Side-chain recognition between a nanobody and the UPF0102 protein DealDRAFT_1984

The target, the Bacillota UPF0102 protein DealDRAFT_1984 or possibly one domain of it, has the sequence: MKTLGQKGEELAVDHLRRAGYLILARNWRCERGEIDIVAKAGNILVFVEVKTRRSSRLGTPQEAVDFRKQEKLRHLAYRFINATGITAAEYRFDVAAVNAKNNTVTIIKNAF

The starting binder, a nanobody, has the sequence: EVQLVESGGGLVQAGGSLRLSCVASGITVSKAAIAWYRQPPGNERDWVATINRRETFYADSVKGRFTVSRDNAKNTLYLQMNSLEPEDTATYYCWDINSNIWGQGTLVTVSS

Folding the sequences together gives this model.
Amino acid sequence: MKTLGQKGEELAVDHLRRAGYLILARNWRCERGEIDIVAKAGNILVFVEVKTRRSSRLGTPQEAVDFRKQEKLRHLAYRFINATGITAAEYRFDVAAVNAKNNTVTIIKNAF
Amino acid sequence: EVQLVESGGGLVQAGGSLRLSCVASGITVSKAAIAWYRQPPGNERDWVATINRRETFYADSVKGRFTVSRDNAKNTLYLQMNSLEPEDTATYYCWDINSNIWGQGTLVTVSS
Repeated sequence: MKTLGQKGEELAVDHLRRAGYLILARNWRCERGEIDIVAKAGNILVFVEVKTRRSSRLGTPQEAVDFRKQEKLRHLAYRFINATGITAAEYRFDVAAVNAKNNTVTIIKNAF
Repeated sequence: EVQLVESGGGLVQAGGSLRLSCVASGITVSKAAIAWYRQPPGNERDWVATINRRETFYADSVKGRFTVSRDNAKNTLYLQMNSLEPEDTATYYCWDINSNIWGQGTLVTVSS
């Protein structure tokens, strides 16, 4: 049986694919952490954080990425670029907000 | 000028194996970031795998069955596909991520 996080990530990947994102990597790890999804949207390299919830609450606080996590993700993105040699004209951080109760996904572009 | 040419597609029975090739020119595969994608008939392109200078990533649907490798002397990527299922039927493409160049594709048909 899939965990809530695994279900949420699969839903996010499916939504991103339909939205025209080209997936490059999932669960990219280094010693300092993990990036959930790396994709391209046109000529933009996009780092996507997946936030999954079970409740039907409005998602403002639950969908936000706190400042420490934002700093960590920026550092991880830099390490990804240097390690892989993948480049783009622009870089962006998106949040895929997943409601596991009704299987819906909202993409919050430029989340931070 | 980057050029990618896929080959090795064909008709195979479920449970069988095929190896696809992606011959590159204009780039050096040992330094490139290249993805395998597939497009099932009548559907969007799906991510299969990505290889870069350091590591290889796979979509969950193909983990354990598909392997990407390269032959640097021939400047060629391979996609070894084992335990093929009818759902693997698709045109398979290689994509050079940085130049945004796609190959013409090679058709794989898996019969039940």

Residues are numbered sequentially along each chain, without an antibody numbering scheme. All structures and binding outcomes here are computer predictions, not measurements.

The site on the target combines strand residues (Leu22 to Arg26, Trp28 and Lys40), helical residues (Arg17 and Asn82 to Thr84) and a loop (Gly85 to Thr87). The binder meets it with all three CDR loops and with framework residues, including Tyr37, Asp46 and Trp47. Every edit is in the binder, and each variant is built on and compared with the current lead, initially the starting design.

The first variant, p.Thr50Met, replaces a CDR2 threonine that hydrogen-bonds to the backbone of target Leu24. Compared with the current lead, it produces far looser predicted binding, and no reliable complex emerges. Methionine is longer and has no hydroxyl, so it probably suits this backbone contact poorly.

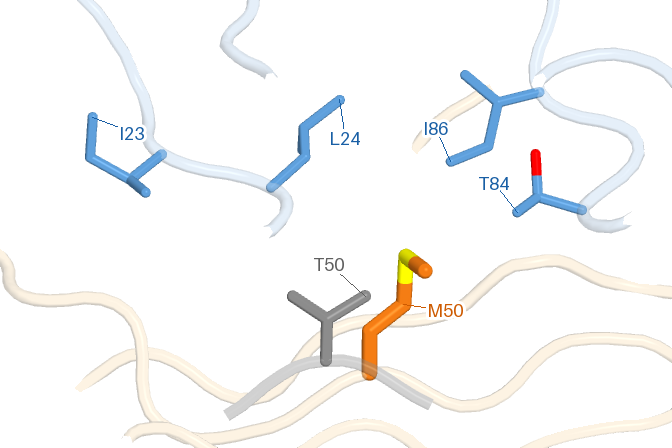
The p.Thr50Met edit near target Ile23, Leu24, Thr84 and Ile86, with the old side chain gray, the new one orange and target residues blue. These views use one predicted model apiece and draw its polar contacts as dashes; the text counts only contacts that most of the models share.

Binder Arg54, also in CDR2, rests against target Ala83. The edit p.Arg54Gly merits a look because it severely impairs predicted binding. The binder's placement becomes uncertain, perhaps because glycine both removes that contact and makes the loop more flexible.

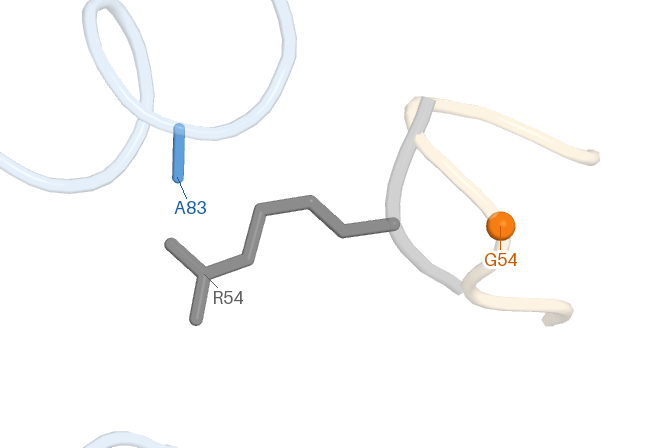
The p.Arg54Gly edit beside target Ala83, overlaid on the earlier pose.

Neighboring Arg53 hydrogen-bonds to the backbone of target Asn82. It would seem that p.Arg53Gly leaves computed affinity much lower, with no dependable binding geometry. Arginine can donate hydrogen bonds to exposed carbonyls at the end of a helix, a role glycine presumably cannot fill.

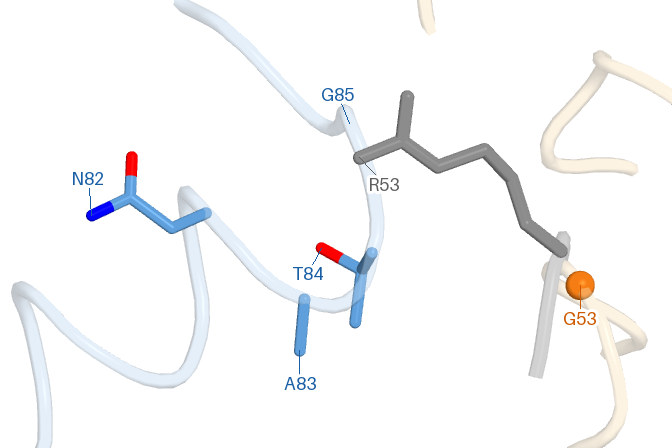
The p.Arg53Gly edit near target Asn82 to Gly85, overlaid on the earlier pose.

The next variant combines p.Asn52Trp and p.Phe57Gly in CDR2, where Asn52 touches target Thr84 and Phe57 lies against target Ala25 and Trp28. The pair is expected to weaken binding greatly, and the complex is poorly defined. Crowding at 52, loss of the ring at 57, or both could be responsible.

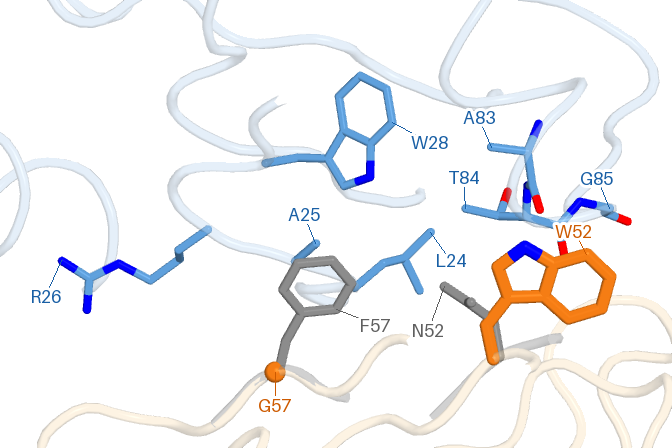
The p.Asn52Trp and p.Phe57Gly edits near target Ala25, Trp28 and Thr84, overlaid on the earlier pose.

The edit p.Asn52Asp alters only the contact with target Thr84. Against the current lead, it gives much looser modelled binding and no credible arrangement of the chains. Size hardly changes, so the likely cost is placing a negative charge near the carbonyls that end the target helix.

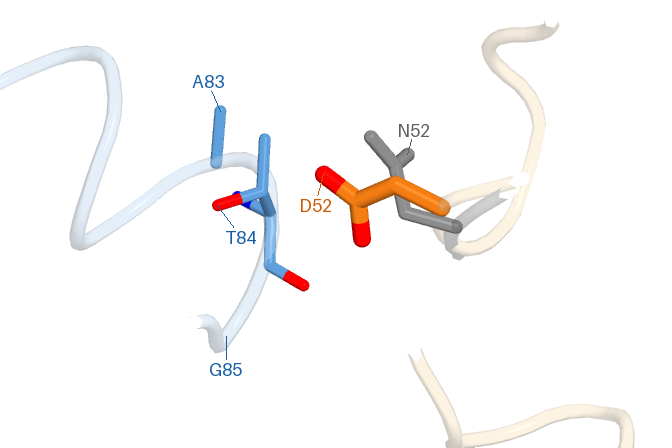
The p.Asn52Asp edit near target Ala83 to Gly85, overlaid on the earlier pose.

Another variant pairs p.Arg54Tyr, at the contact with target Ala83, with p.Trp95Glu in CDR3, whose tryptophan covers target Leu22, Leu24 and Lys40. It is of interest because it sharply impairs predicted binding, leaving the docking unresolved. Glutamate seems a poor cover for leucines, even beside a lysine, although the tyrosine may share the blame.

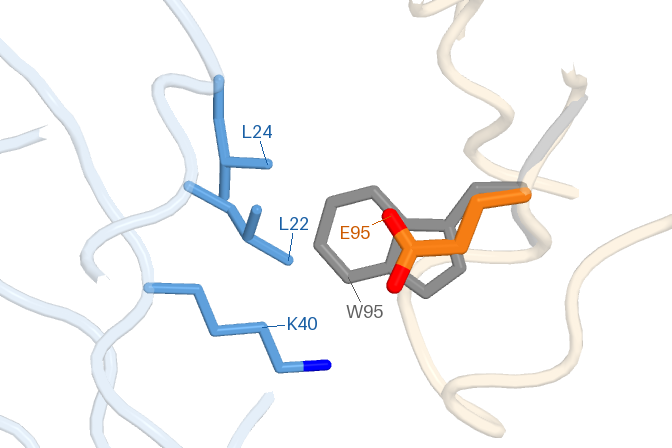
The p.Trp95Glu edit with target Leu22, Leu24 and Lys40.

The edit p.Phe57Arg exchanges the ring against target Ala25 and Trp28 for a long cation. It appears to leave predicted affinity far lower, and no trustworthy complex forms. Arginine can stack on tryptophan, but this spot may need a compact ring, and nearby target Arg26 may repel the charge.

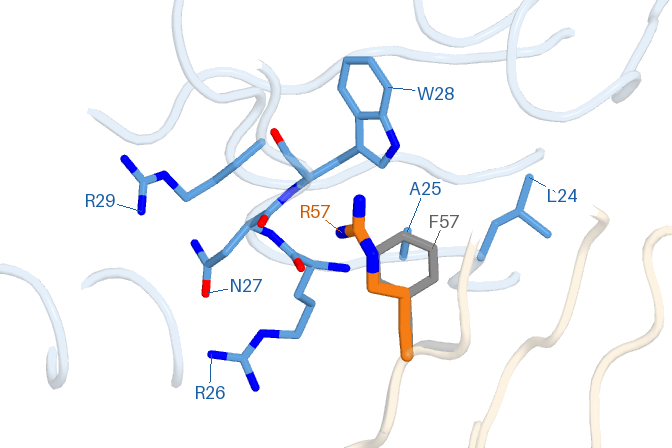
The p.Phe57Arg edit near target Ala25, Arg26 and Trp28, overlaid on the earlier pose.

Next come p.Arg54Leu, beside target Ala83, and p.Phe57Trp, beside target Ala25 and Trp28. Together they are expected to weaken binding substantially. The binder finds no settled position, so greater hydrophobicity or ring area is apparently not enough, though the two effects cannot be separated.

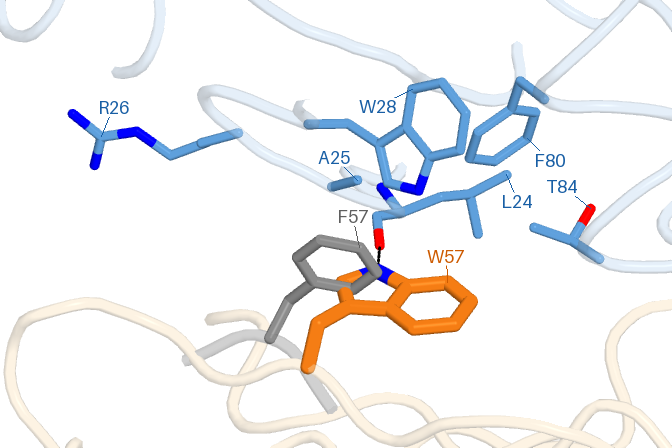
The p.Phe57Trp edit near target Ala25, Arg26 and Trp28.

In CDR1, p.Ala33Pro replaces an alanine that touches target Ile86. Compared with the current lead, it produces tighter predicted binding. Proline keeps the Ile86 contact, while the salt bridge from binder Asp60 to target Arg26 disappears. The contacts do not explain the gain, but proline may stiffen the loop while offering a small nonpolar surface. This variant becomes the current lead.

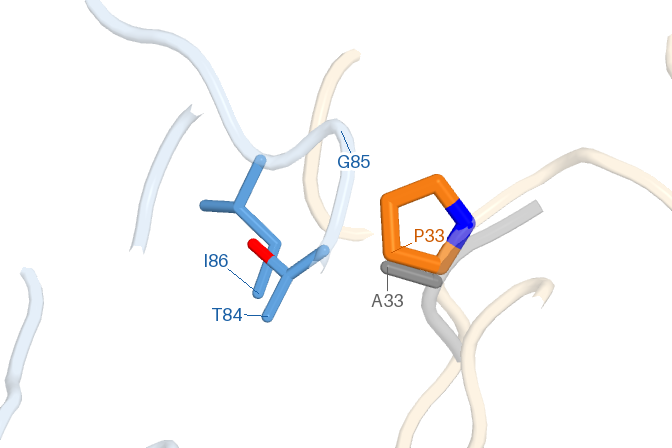
The p.Ala33Pro edit near target Thr84, Gly85 and Ile86.

Binder Ile97 in CDR3 sits against target Leu24, Lys40 and Ile86, and its backbone hydrogen-bonds to Lys40. The edit p.Ile97Met deserves attention because it greatly impairs modelled binding. No convincing complex remains, suggesting that a flexible, unbranched chain fits this patch poorly despite being nonpolar.

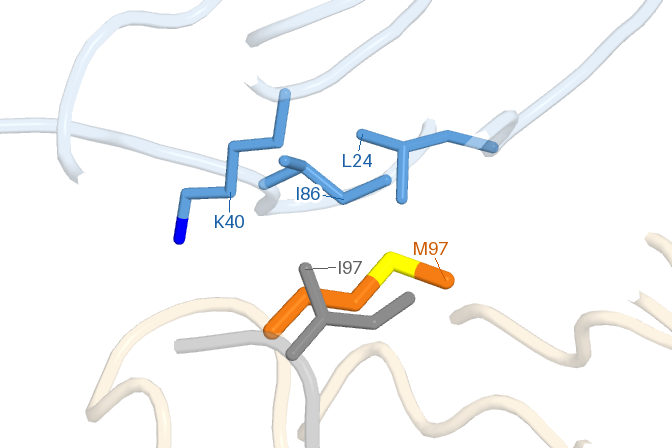
The p.Ile97Met edit among target Leu24, Lys40 and Ile86.

The following variant joins p.Arg53Gly, at the bond to target Asn82, with p.Asn98Phe in CDR3, whose asparagine hydrogen-bonds to the backbone of target Gly85 and Thr87. It would seem to leave computed affinity much lower, with the binding mode undetermined. Phenylalanine cannot reproduce the amide's bonds, but the glycine edit was already damaging alone.

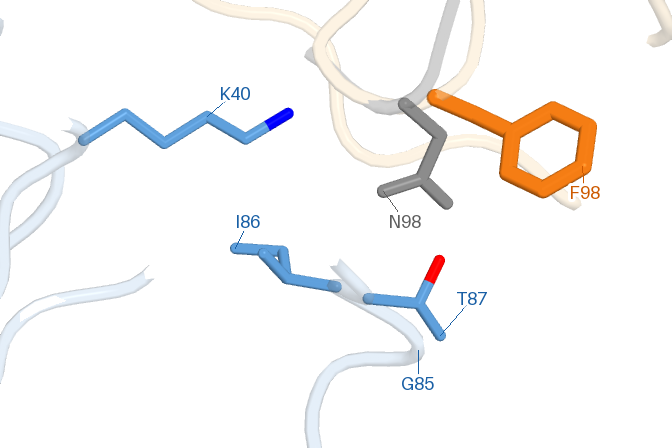
The p.Asn98Phe edit near target Gly85 to Thr87, overlaid on the earlier pose.

The edit p.Ile97Leu puts an isomer in place of the side chain touching target Leu24, Lys40 and Ile86. It is expected to weaken binding drastically, and the chains have no reliable fit. Taken with methionine, this suggests that isoleucine's branch next to the backbone matters more than hydrophobicity alone.

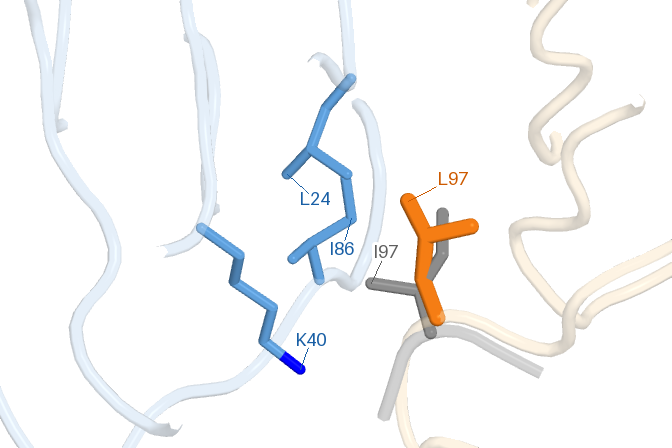
The p.Ile97Leu edit among target Leu24, Lys40 and Ile86.

The edits p.Pro33Ile and p.Asn98Tyr change the residue against target Ile86 and the one bonded to target Gly85 and Thr87. Relative to the current lead, they produce far looser predicted binding and an ill-defined complex. Both add bulk along the same target loop, and either might crowd it.

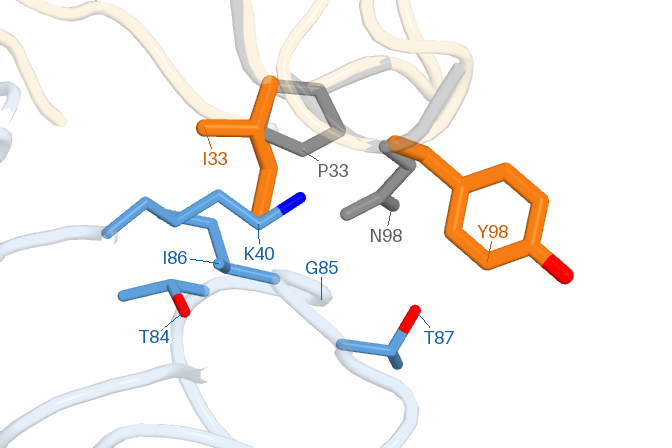
The p.Pro33Ile and p.Asn98Tyr edits near target Gly85 to Thr87, overlaid on the earlier pose.

The pair p.Thr50Arg and p.Arg53Tyr replaces the residues bonded to the backbone of target Leu24 and Asn82. It is worth examining because it badly impairs predicted binding, with no dependable placement. Both new side chains can donate hydrogen bonds, but probably not from the required positions, and neither is tested alone.

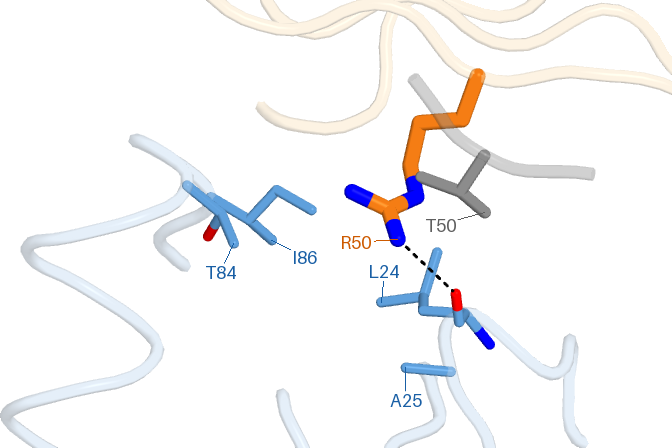
The p.Thr50Arg edit near target Leu24, Ala25, Thr84 and Ile86.

The edit p.Asn52His brings a ring to the contact with target Thr84. It would seem to leave modelled affinity far lower, and the binder's position is unresolved. As with the earlier tryptophan, there may be too little room here for a larger residue.

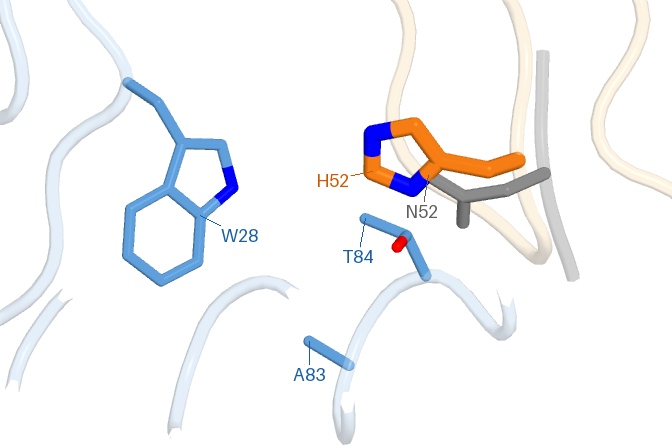
The p.Asn52His edit near target Trp28, Ala83 and Thr84.

A further variant carries p.Pro33Gln, beside target Ile86, and p.Arg53Ile, at the bond to target Asn82. It is expected to weaken binding greatly. The binder docks differently, with Gln33 hydrogen-bonding to target Thr87, including its backbone, and Ile53 making no lasting contact. The new bonds apparently cannot repay what the two edits give up.

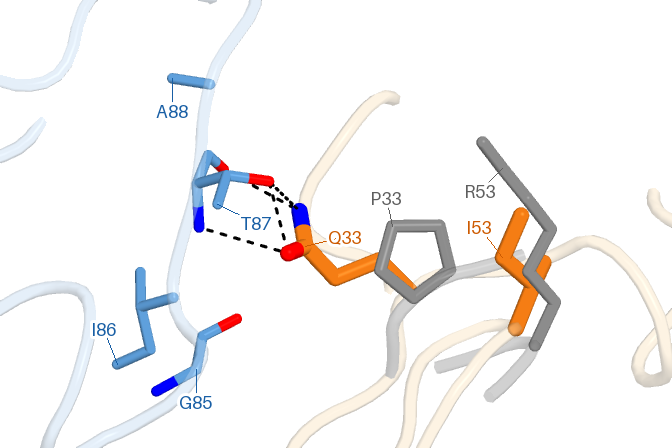
The p.Pro33Gln and p.Arg53Ile edits near target Gly85 to Ala88, with the old binder overlaid on the new pose.

The edit p.Arg53Gly, at the bond to target Asn82, now returns alone on the Pro33 background. Compared with the current lead, it produces much looser predicted binding. Gly53 has no persistent partner, and binder Trp95 loses touch with target Lys40, although binder Asp60 regains its salt bridge to target Arg26. Arg53 may therefore help seat the wider interface.

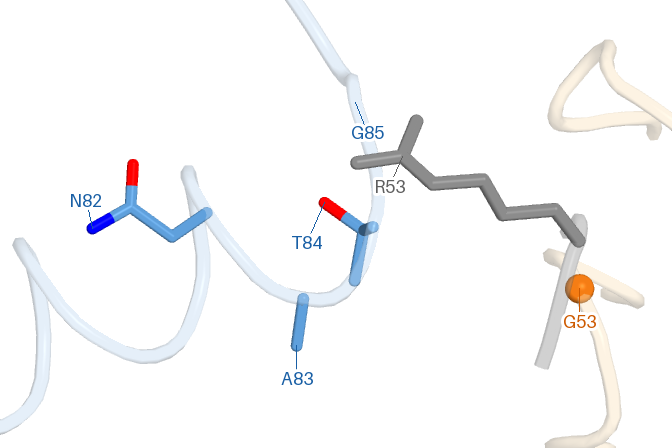
The p.Arg53Gly edit near target Asn82 to Gly85.

In CDR3, p.Trp95Lys replaces the ring over target Leu22, Leu24 and Lys40, while p.Asn98Gln lengthens the amide bonded to target Gly85 and Thr87. The combination is notable because it severely impairs computed binding, yielding no credible complex. Lysine may be repelled by target Lys40 and cover the leucines poorly, or glutamine may overreach its partners.

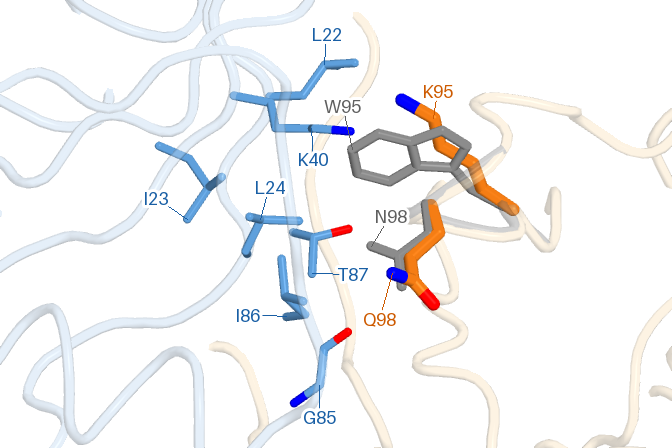
The p.Trp95Lys and p.Asn98Gln edits near target Leu22, Leu24, Lys40 and Gly85 to Thr87, overlaid on the earlier pose.

In CDR2, p.Asn52Gly removes the side chain against target Thr84, and p.Phe57His changes the ring that, in the current lead, lies on target Trp28. It would seem that the pair leaves predicted affinity higher. Gly52 only grazes target Ala83 and Thr84, and His57 keeps the Trp28 contact. Binder Pro33 now also touches target Gly85, binder Asn98 gains a hydrogen bond to target Thr87, and binder Asp60 is no longer near the like-charged target Glu10. Smaller residues may let the binder settle closer, but neither edit can be credited alone. Both are carried forward.

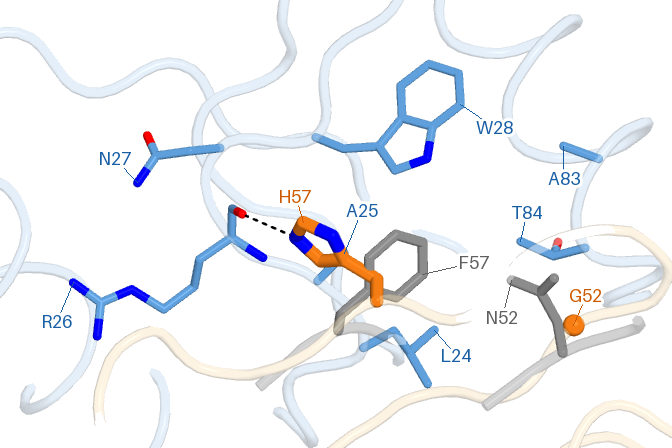
The p.Asn52Gly and p.Phe57His edits near target Trp28, Ala83 and Thr84.

The best design overall thus carries p.Ala33Pro, p.Asn52Gly and p.Phe57His. It is predicted to bind far better than the starting design, through a confidently modelled interface.

Its sequence is: EVQLVESGGGLVQAGGSLRLSCVASGITVSKAPIAWYRQPPGNERDWVATIGRRETHYADSVKGRFTVSRDNAKNTLYLQMNSLEPEDTATYYCWDINSNIWGQGTLVTVSS

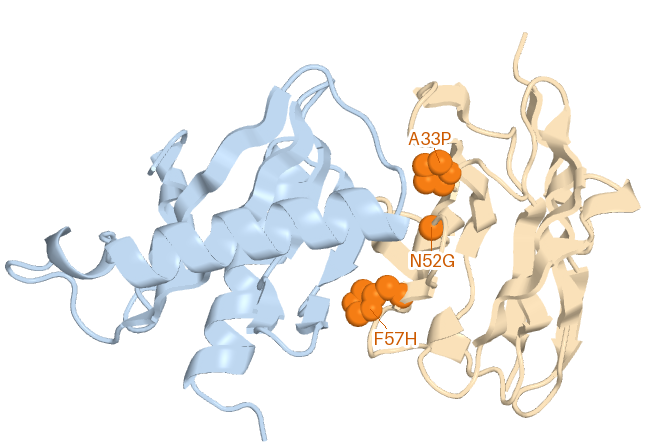
The final complex, with the target pale blue, the binder pale orange and the side chains that differ from the start as orange spheres.

The predictions favor a binder that covers the target's nonpolar patch with closely fitting side chains and hydrogen-bonds to the surrounding backbone. Binder Ile97 suits the surface of target Leu24, Lys40 and Ile86, alongside the broad ring of Trp95. Thr50 supplies a short polar contact to target Leu24, Arg53 bonds to target Asn82, and Arg54 is best kept beside target Ala83. Asn98 offers a short amide to the target loop, although it and Trp95 were changed only in pairs. Framework Tyr37, Trp47 and Trp102 lie on the target strand, and Asp46 forms a salt bridge with target Arg17, but none was varied.

Near the target's helix end and Trp28, the predictions favor compact residues: proline at binder position 33, and glycine at 52 together with histidine at 57. They disfavor bulk or negative charge at 52, arginine at 57, longer side chains at 50, glycine at 53 or 54, and even conservative replacements for Ile97.